# Mutating a nanobody against a Bacillaceae DUF3219 protein

The target was a DUF3219 domain-containing protein from Bacillaceae.

Target sequence: MSEQVIINGYTIETESLNERKAPETNQLILELQFKVKHEDYHEVTTLLYKNDFTVEVPTRGIKCNANISNYSTSVTNLYEKDSVGTFKLELIEK

Starting nanobody, numbered sequentially along the chain: QWQLVESGGGLVQAGGSLRLSCTASGFGFRIYDAGWYRQTAGNEREWVAFIDSESKTDYADSVKGRFTISRDNAKNTVYLQMNSLKPEDTAVYYCAADLLYDGIAHMYWGQGTPVTVSS

Folding the sequences together gives this model.
């Protein structure tokens, strides 16, 4: 069952979503993995580079402000028409 | 050793120009997507400009029309051309980029380069 994460109004259908607390600060950390189609790459990467988020996870009752603490992507071929990238994000509550 | 190194900052009078550079180092690393940010003391880091791997760009409203982000992939370098500088542009400017290595890209940050715009 996929859960949605909404970042600045952009809805992500996650393949996985985990939450934990930072050990020293007790900040919320969200770890999510999702797919992005080629035609959506610019919109998604532009959003992520702004790095100032209002994050909502309706299924968990989460609403917070967050930054990226880590991310990676496996997509290297933006000109390939049906390509789908895997993004792995770690967001940390401000 | 920093994977991303900014340069080109300094002191400039209002109305002047500066060109910042951000170069990725390390064998096999390539800049994929990149952005520029800036930060003043006691404030959050503010996004300034973004360029993707196909050279499509986006800018914060406060700099649109005055700043231009560009890239030179042969030099593994991203630039920020800053024109018509104002005192409120005074900040430490940071580069961040996804560095592609072996099919996976991770985000790295540079050390920052200070820019002071005098009135």
């Amino acid at each position: 069952m996929s859960e949605q994460v909404i970042i600045n109004g952009y809805t992500i259908e996650t393949e996985s979503l985990n939450e934990r607390k930072a050990p020293e600060t007790n900040q919320l950390i969200l770890e999510l993995q999702f797919k992005v189609k080629h035609e959506d790459y610019h919109e998604v990467t532009t959003l992520l580079y702004k790095n100032d988020f209002t994050v909502e996870v309706p299924t968990r009752g989460i609403k917070c402000n967050a930054n990226i603490s880590n991310y990676s992507t496996s997509v290297t071929n933006l000109y390939e028409k049906d390509s789908v990238g895997t993004f792995k994000l770690e967001l940390i509550e401000k | 050793q920093w994977q991303l190194v900014e340069s080109g900052g300094g002191l400039v009078q209002a109305g002047g120009s500066l060109r910042l550079s951000c170069t990725a180092s390390g064998f096999g690393f390539r800049i994929y997507d990149a952005g520029w940010y800036r930060q003043t003391a006691g404030n959050e880091r503010e996004w300034v400009a973004f360029i993707d791997s196909e050279s499509k760009t986006d800018y914060a409203d406060s700099v649109k029309g005055r700043f231009t982000i560009s890239r030179d992939n042969a030099k593994n370098t991203v630039y920020l051309q800053m024109n018509s500088l104002k005192p409120e542009d005074t900040a430490v400017y940071y580069c961040a980029a996804d560095l592609l290595y072996d099919g996976i890209a991770h985000m790295y940050w540079g050390q920052g380069t200070p820019v002071t715009v005098s009135s």

All structures and binding outcomes here were computed predictions, and none was tested by experiment.

## 1. D33E+A97L

Introducing D33E+A97L gave looser predicted binding. The binder's Asp33, in CDR1, had rested against target Tyr49 and hydrogen-bonded to it through the backbone, while Ala97 in CDR3 only grazed it. The variant could not be placed reliably on the target. Larger side chains may have crowded Tyr49, but neither mutation was tested alone. The starting design remained the incumbent.

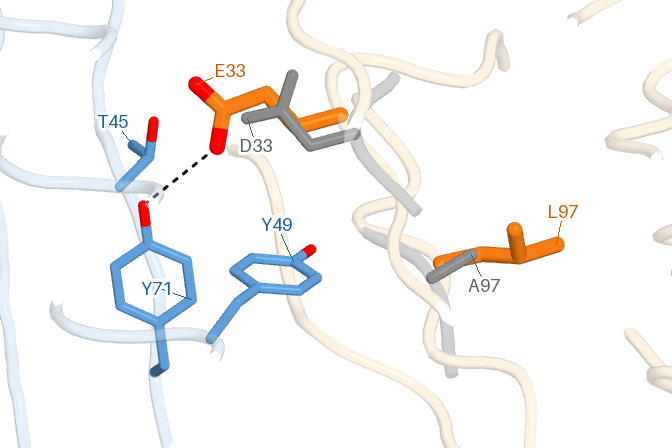
D33E+A97L near target Thr45, Tyr49 and Tyr71, with old side chains in gray, new ones in orange and target residues in blue. Throughout, dashed lines are the polar contacts of just the one model drawn; the text follows the consensus of the predictions, so the two can differ.

## 2. S53T

The takeaway for S53T was that predicted binding held steady. The binder's Ser53, in CDR2, had no consistent partner, whereas threonine lay against target Tyr79 and hydrogen-bonded to it. These new contacts brought no clear benefit, and the mutation was not kept.

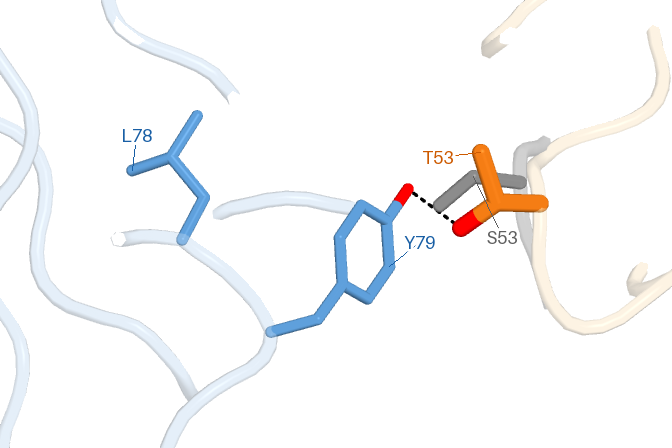
S53T beside target Leu78 and Tyr79.

## 3. K56D

In the model, K56D left the binder about as sticky as before. Its Lys56, in CDR2, had leaned on target His42, which the shorter aspartate scarcely reached. Since even a charge reversal was tolerated, the lysine probably contributed little. The incumbent stayed.

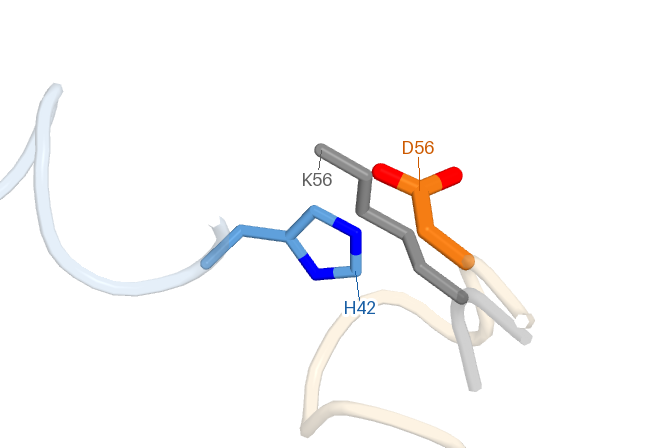
K56D beside target His42.

## 4. G35D+D52F

With G35D+D52F came far looser predicted binding and no dependable pose. The binder's Gly35, in CDR1, had brushed target Tyr49, and its Asp52, in CDR2, had contacted and hydrogen-bonded to target His42. Burying a charge at position 35 could have been costly, as could a phenylalanine unable to make that bond. Both were discarded.

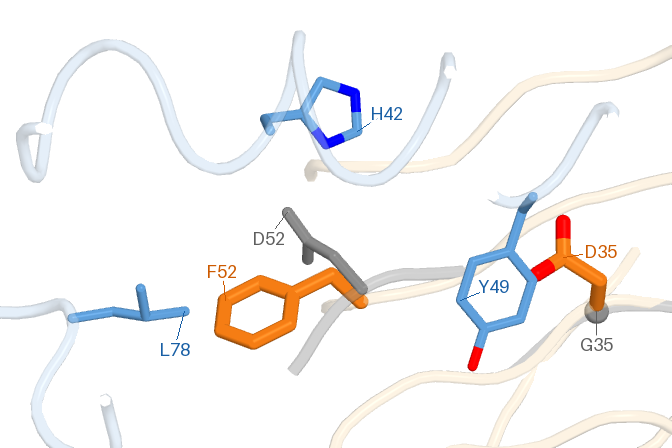
G35D+D52F laid onto the earlier design's pose, with target His42, Tyr49 and Leu78.

## 5. A34W

For A34W, the verdict was a sharp deterioration in predicted binding. The binder's Ala34, in CDR1, had hardly touched target Tyr49, yet tryptophan left no credible complex and was dropped. This position usually faces a nanobody's core, so a bulky replacement may have distorted the binding surface from beneath.

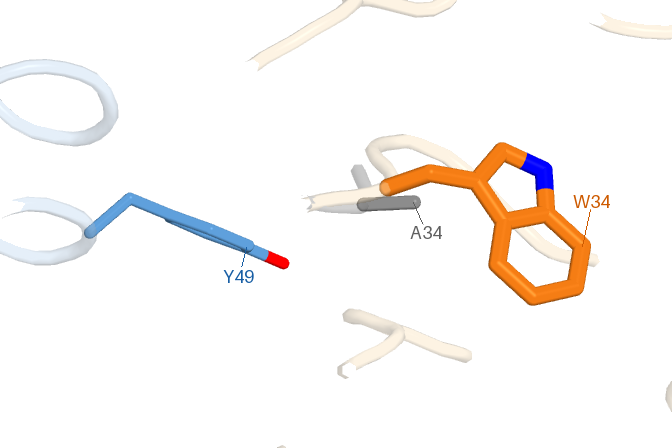
A34W near target Tyr49.

## 6. A34I+A105N

A34I+A105N rendered the modelled binder much less sticky. Besides enlarging Ala34, it altered Ala105 in CDR3, whose backbone had hydrogen-bonded to that of target Thr73. No reliable pose emerged, and the incumbent stood. Limited room at position 34 would again fit, although the asparagine could have shared the blame.

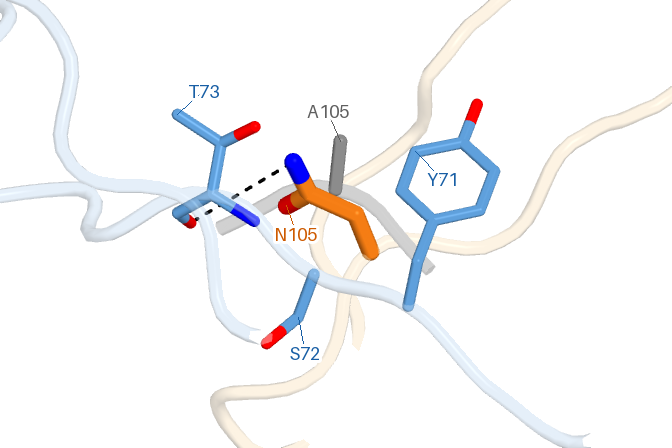
A105N beside target Tyr71, Ser72 and Thr73.

## 7. Y32F+D58E

Introducing Y32F+D58E produced tighter predicted binding. In the binder's CDR1, Phe32 kept the tyrosine's contact with target Leu78 and also met target Tyr41. In CDR2, Glu58 still lay against target Thr46 and gained a hydrogen bond to target His42. Elsewhere, binder Asp98 lost its hydrogen bond to target Tyr71.

Removing a hydroxyl may have suited a hydrophobic patch, and the longer acid may have reached the histidine more easily, but their contributions could not be separated. This variant became the incumbent.

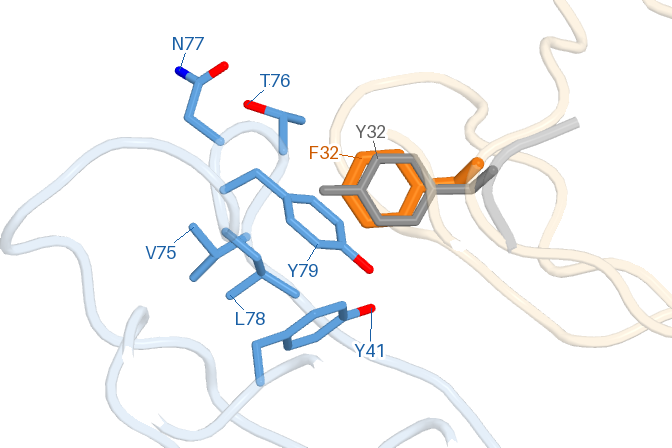
Y32F among target Tyr41, Val75, Leu78 and Tyr79.

## 8. G35L+E58R

The upshot of G35L+E58R was that predicted binding deteriorated severely, with no trustworthy pose. Leucine added bulk where binder Gly35 had skimmed target Tyr49. Arginine reversed the charge of binder Glu58, which had engaged target His42 and Thr46. Either could have disrupted the fit, and neither was kept.

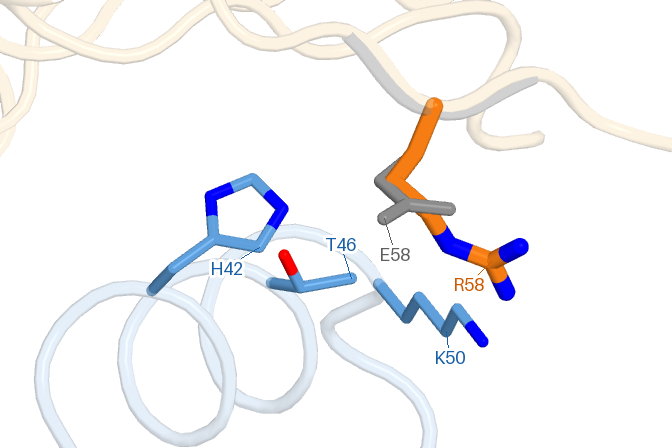
E58R laid onto the earlier design's pose, with target His42, Thr46 and Lys50.

## 9. H106N

H106N made the binder neither more nor less sticky in the prediction. Its His106, in CDR3, had rested on target Ser72, while asparagine only brushed Ser72 and neighbouring Tyr71. The ring's contact therefore seemed dispensable. The incumbent was unchanged.

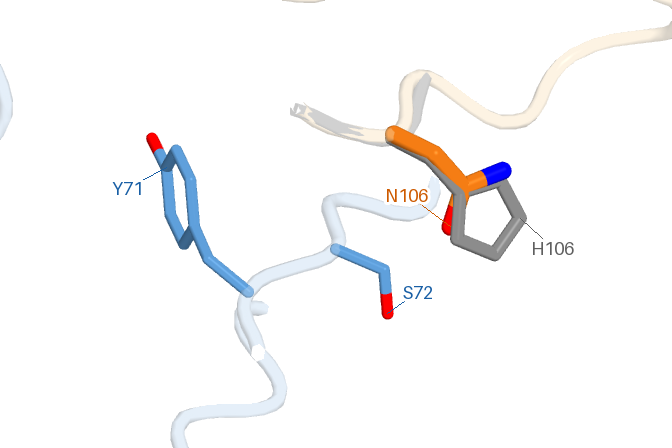
H106N beside target Tyr71 and Ser72.

## 10. K56R+D98T

With K56R+D98T in place, predicted binding tightened. Binder Arg56 lay against target His42, as lysine had. In CDR3, Thr98 kept the backbone hydrogen bond to target Tyr49 and the contact with target Tyr71, but gave up the aspartate's other hydrogen bond and packing with Tyr49.

The contacts did not explain the gain. Removing a partly buried charge beside aromatic rings might have helped, though D98T was never isolated. Both mutations were carried forward.

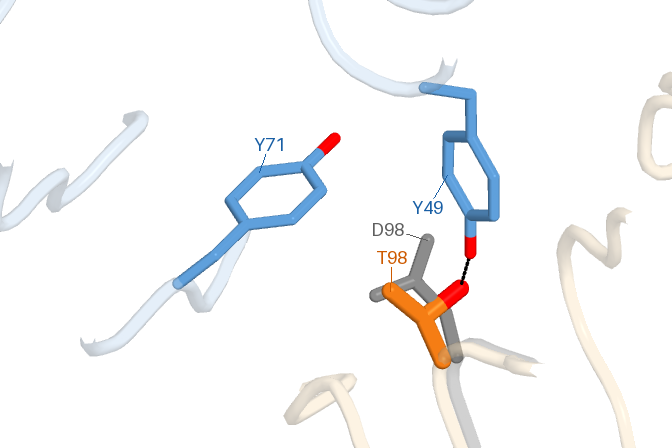
D98T beside target Tyr49 and Tyr71.

## 11. T57L+A97R

The takeaway for T57L+A97R was a steep decline in predicted binding. Binder Thr57, in CDR2, had only glanced off target His42, as binder Ala97 had off target Tyr49. The variant found no convincing placement and was set aside. As with leucine earlier, position 97 may have lacked room, though the Leu57 mutation could also have mattered.

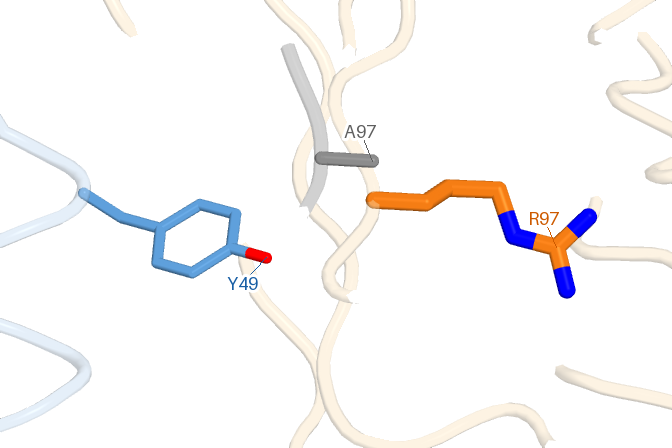
A97R near target Tyr49.

## 12. L100F+G103R

As modelled, L100F+G103R made the binder less sticky. Both CDR3 residues had held target Val75, Leu100 by packing and Gly103 by a hydrogen bond between backbones. Phe100 barely reached Val75, and Arg103 merely skimmed target Thr73 to Val75. The loop may have needed leucine's shape, glycine's flexibility or both, and the incumbent kept them.

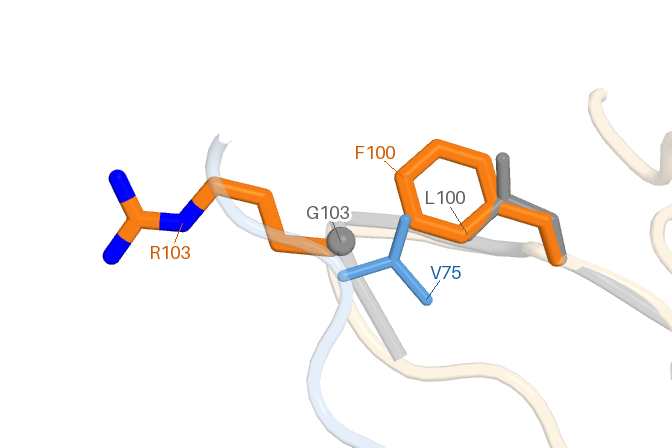
L100F+G103R around target Val75.

## 13. F50G

Introducing F50G loosened predicted binding drastically. The binder's Phe50, in CDR2, had covered His42, Thr45, Thr46 and Tyr49 along one face of a target helix. Removing the ring probably left a cavity in the middle of the interface. No reliable complex was obtained, and Phe50 stayed.

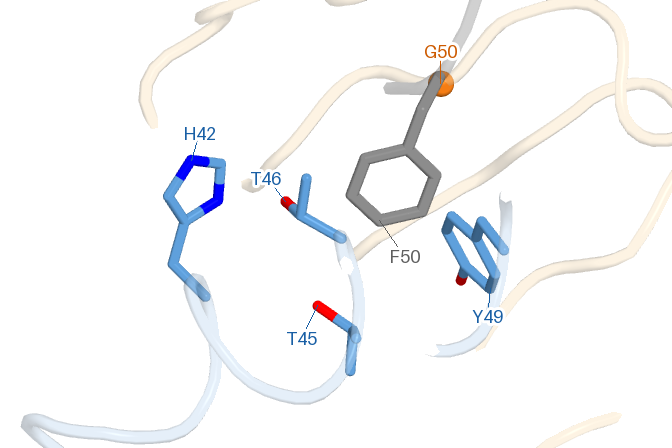
F50G facing target His42, Thr45, Thr46 and Tyr49.

## 14. E54Q+A105Y

For E54Q+A105Y, the result was much poorer predicted binding. Binder Glu54, in CDR2, had grazed target His38, whereas Gln54 settled against target Tyr79. Binder Tyr105 kept alanine's backbone bond to target Thr73, added packing with Thr73 and Val75, and hydrogen-bonded to the Val75 backbone.

However, binder Gly103 lost its own backbone bond to Val75. The tyrosine may have displaced the loop at a cost the added contacts could not repay. The pair was rejected.

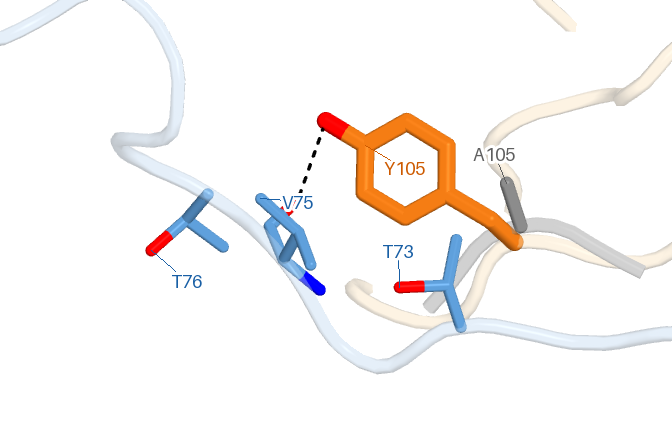
A105Y beside target Thr73, Val75 and Thr76.

## 15. S53F

S53F rendered the binder stickier in the prediction. Where its serine had made no lasting contact, phenylalanine nestled against target Tyr41, Leu78 and Tyr79. Threonine had earlier reached only Tyr79 without benefit, suggesting that this patch rewarded a hydrophobic side chain large enough to span it. The variant became the incumbent.

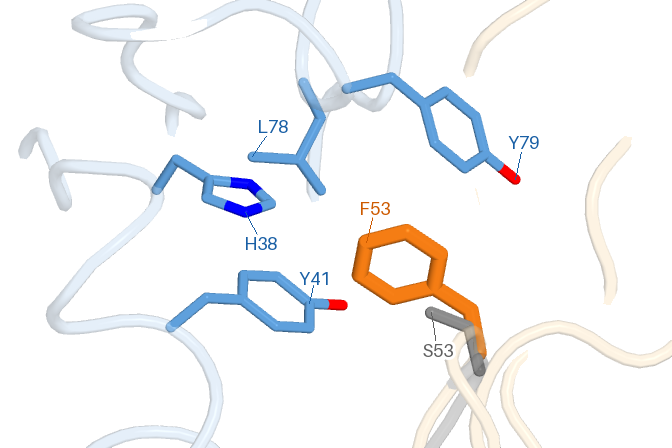
S53F among target His38, Tyr41, Leu78 and Tyr79.

## 16. F53D+A105Q

With F53D+A105Q, predicted binding became far looser. Binder Asp53 gave up the ring's contacts and only grazed target Tyr79. Binder Gln105 retained the backbone bond to target Thr73 and also pressed against that residue, while binder Phe32 lost a contact it had by then made with target Val75. A charge facing the hydrophobic patch was a plausible cause, though not an isolated one. The incumbent stood.

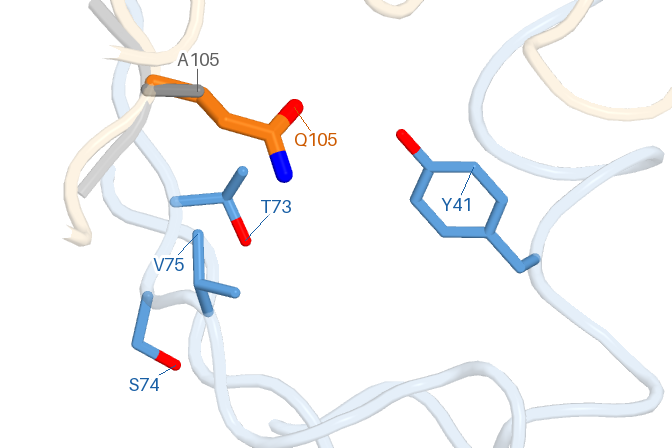
A105Q with target Tyr41, Thr73, Ser74 and Val75.

## 17. A97V+T98M

The verdict on A97V+T98M was that predicted binding worsened greatly. Binder Ala97 had lightly touched target Tyr49, while binder Thr98 had bonded to it through the backbone and rested on target Tyr71. The variant could not be positioned with confidence and was dropped. Once more, extra bulk near Tyr49 may have been responsible.

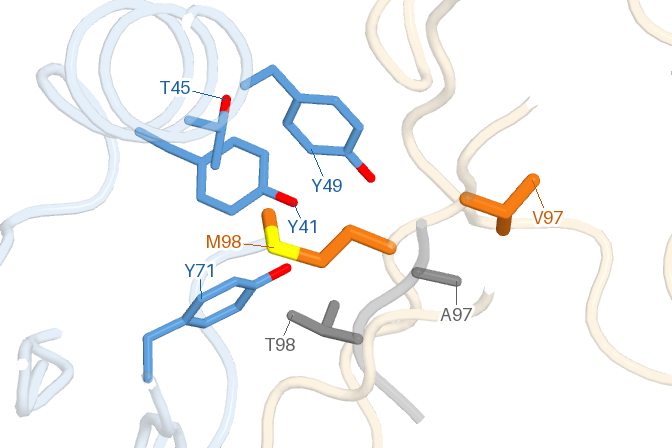
A97V+T98M near target Tyr41, Thr45, Tyr49 and Tyr71.

## 18. F50V+F53I

F50V+F53I left the modelled binder far less sticky. Of the rings' target partners, Val50 retained only Tyr49 and Ile53 only Tyr79. Binder Phe32 and Glu54 gained contact with target Tyr79, and binder Asp33 with target Thr45, without making up the loss. Hydrophobicity alone seemed insufficient at one or both sites, and both phenylalanines stayed.

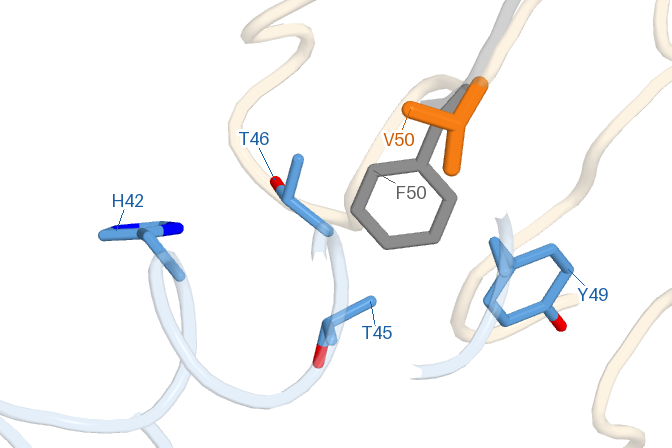
F50V facing target His42, Thr45, Thr46 and Tyr49.

## 19. M107F

Introducing M107F gave steady predicted binding. Like methionine, the binder's Phe107 in CDR3 lay against target Tyr49 and Tyr71 and made a backbone hydrogen bond with Tyr71. It also reached target Ile68, but with no clear advantage, so it was not adopted.

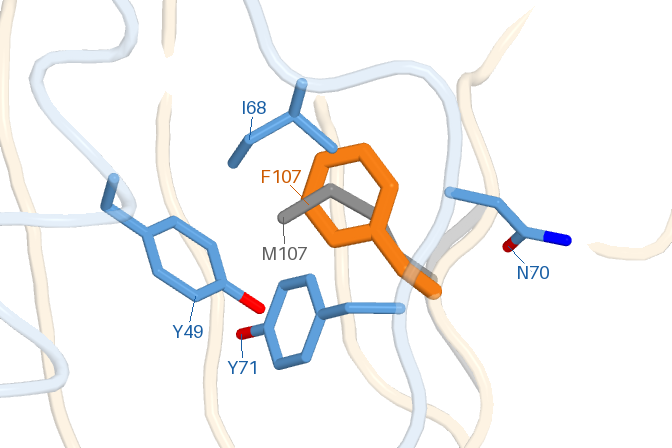
M107F among target Tyr49, Ile68, Asn70 and Tyr71.

## The final design and what the target wanted

The best design carried Y32F+S53F+K56R+D58E+D98T. It had a confidently modelled interface and was predicted to bind far better than the start.

Final sequence: QWQLVESGGGLVQAGGSLRLSCTASGFGFRIFDAGWYRQTAGNEREWVAFIDFESRTEYADSVKGRFTISRDNAKNTVYLQMNSLKPEDTAVYYCAATLLYDGIAHMYWGQGTPVTVSS

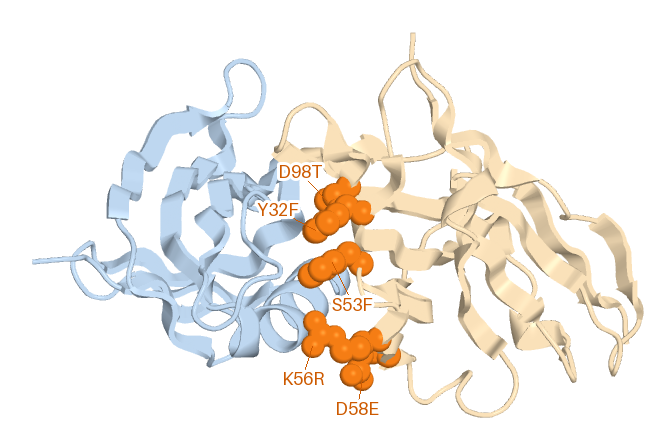
The final complex, with the target in pale blue, the binder in pale orange and side chains that differ from the start as orange spheres.

The predictions favored aromatic coverage of two target surfaces. Binder Phe50 spanned the helix from His42 to Tyr49, while binder Phe32 and Phe53 shared the patch around target Tyr41 and Leu78. Single mutations supported the rings at positions 50 and 53 most directly. Acidic binder residues at 52 and 58 hydrogen-bonded to target His42, and a small, neutral Thr98 sat by target Tyr71, although Phe32, Glu58 and Thr98 each arrived with a second mutation.

The favored CDR3 paired the backbones of Gly103, Ala105 and Met107 with target Val75, Thr73 and Tyr71, with binder Leu100 against Val75. Binder positions 56, 106 and 107 tolerated the replacements tried. Framework Tyr37, Glu44 and Trp47 also met the target but were never varied.

The predictions argued against shrinking the rings at binder positions 50 and 53, disturbing the CDR3 backbone pairing, or enlarging Ala34. On the less direct evidence of paired mutations, they also favored keeping Gly35, Ala97 and Ala105 small.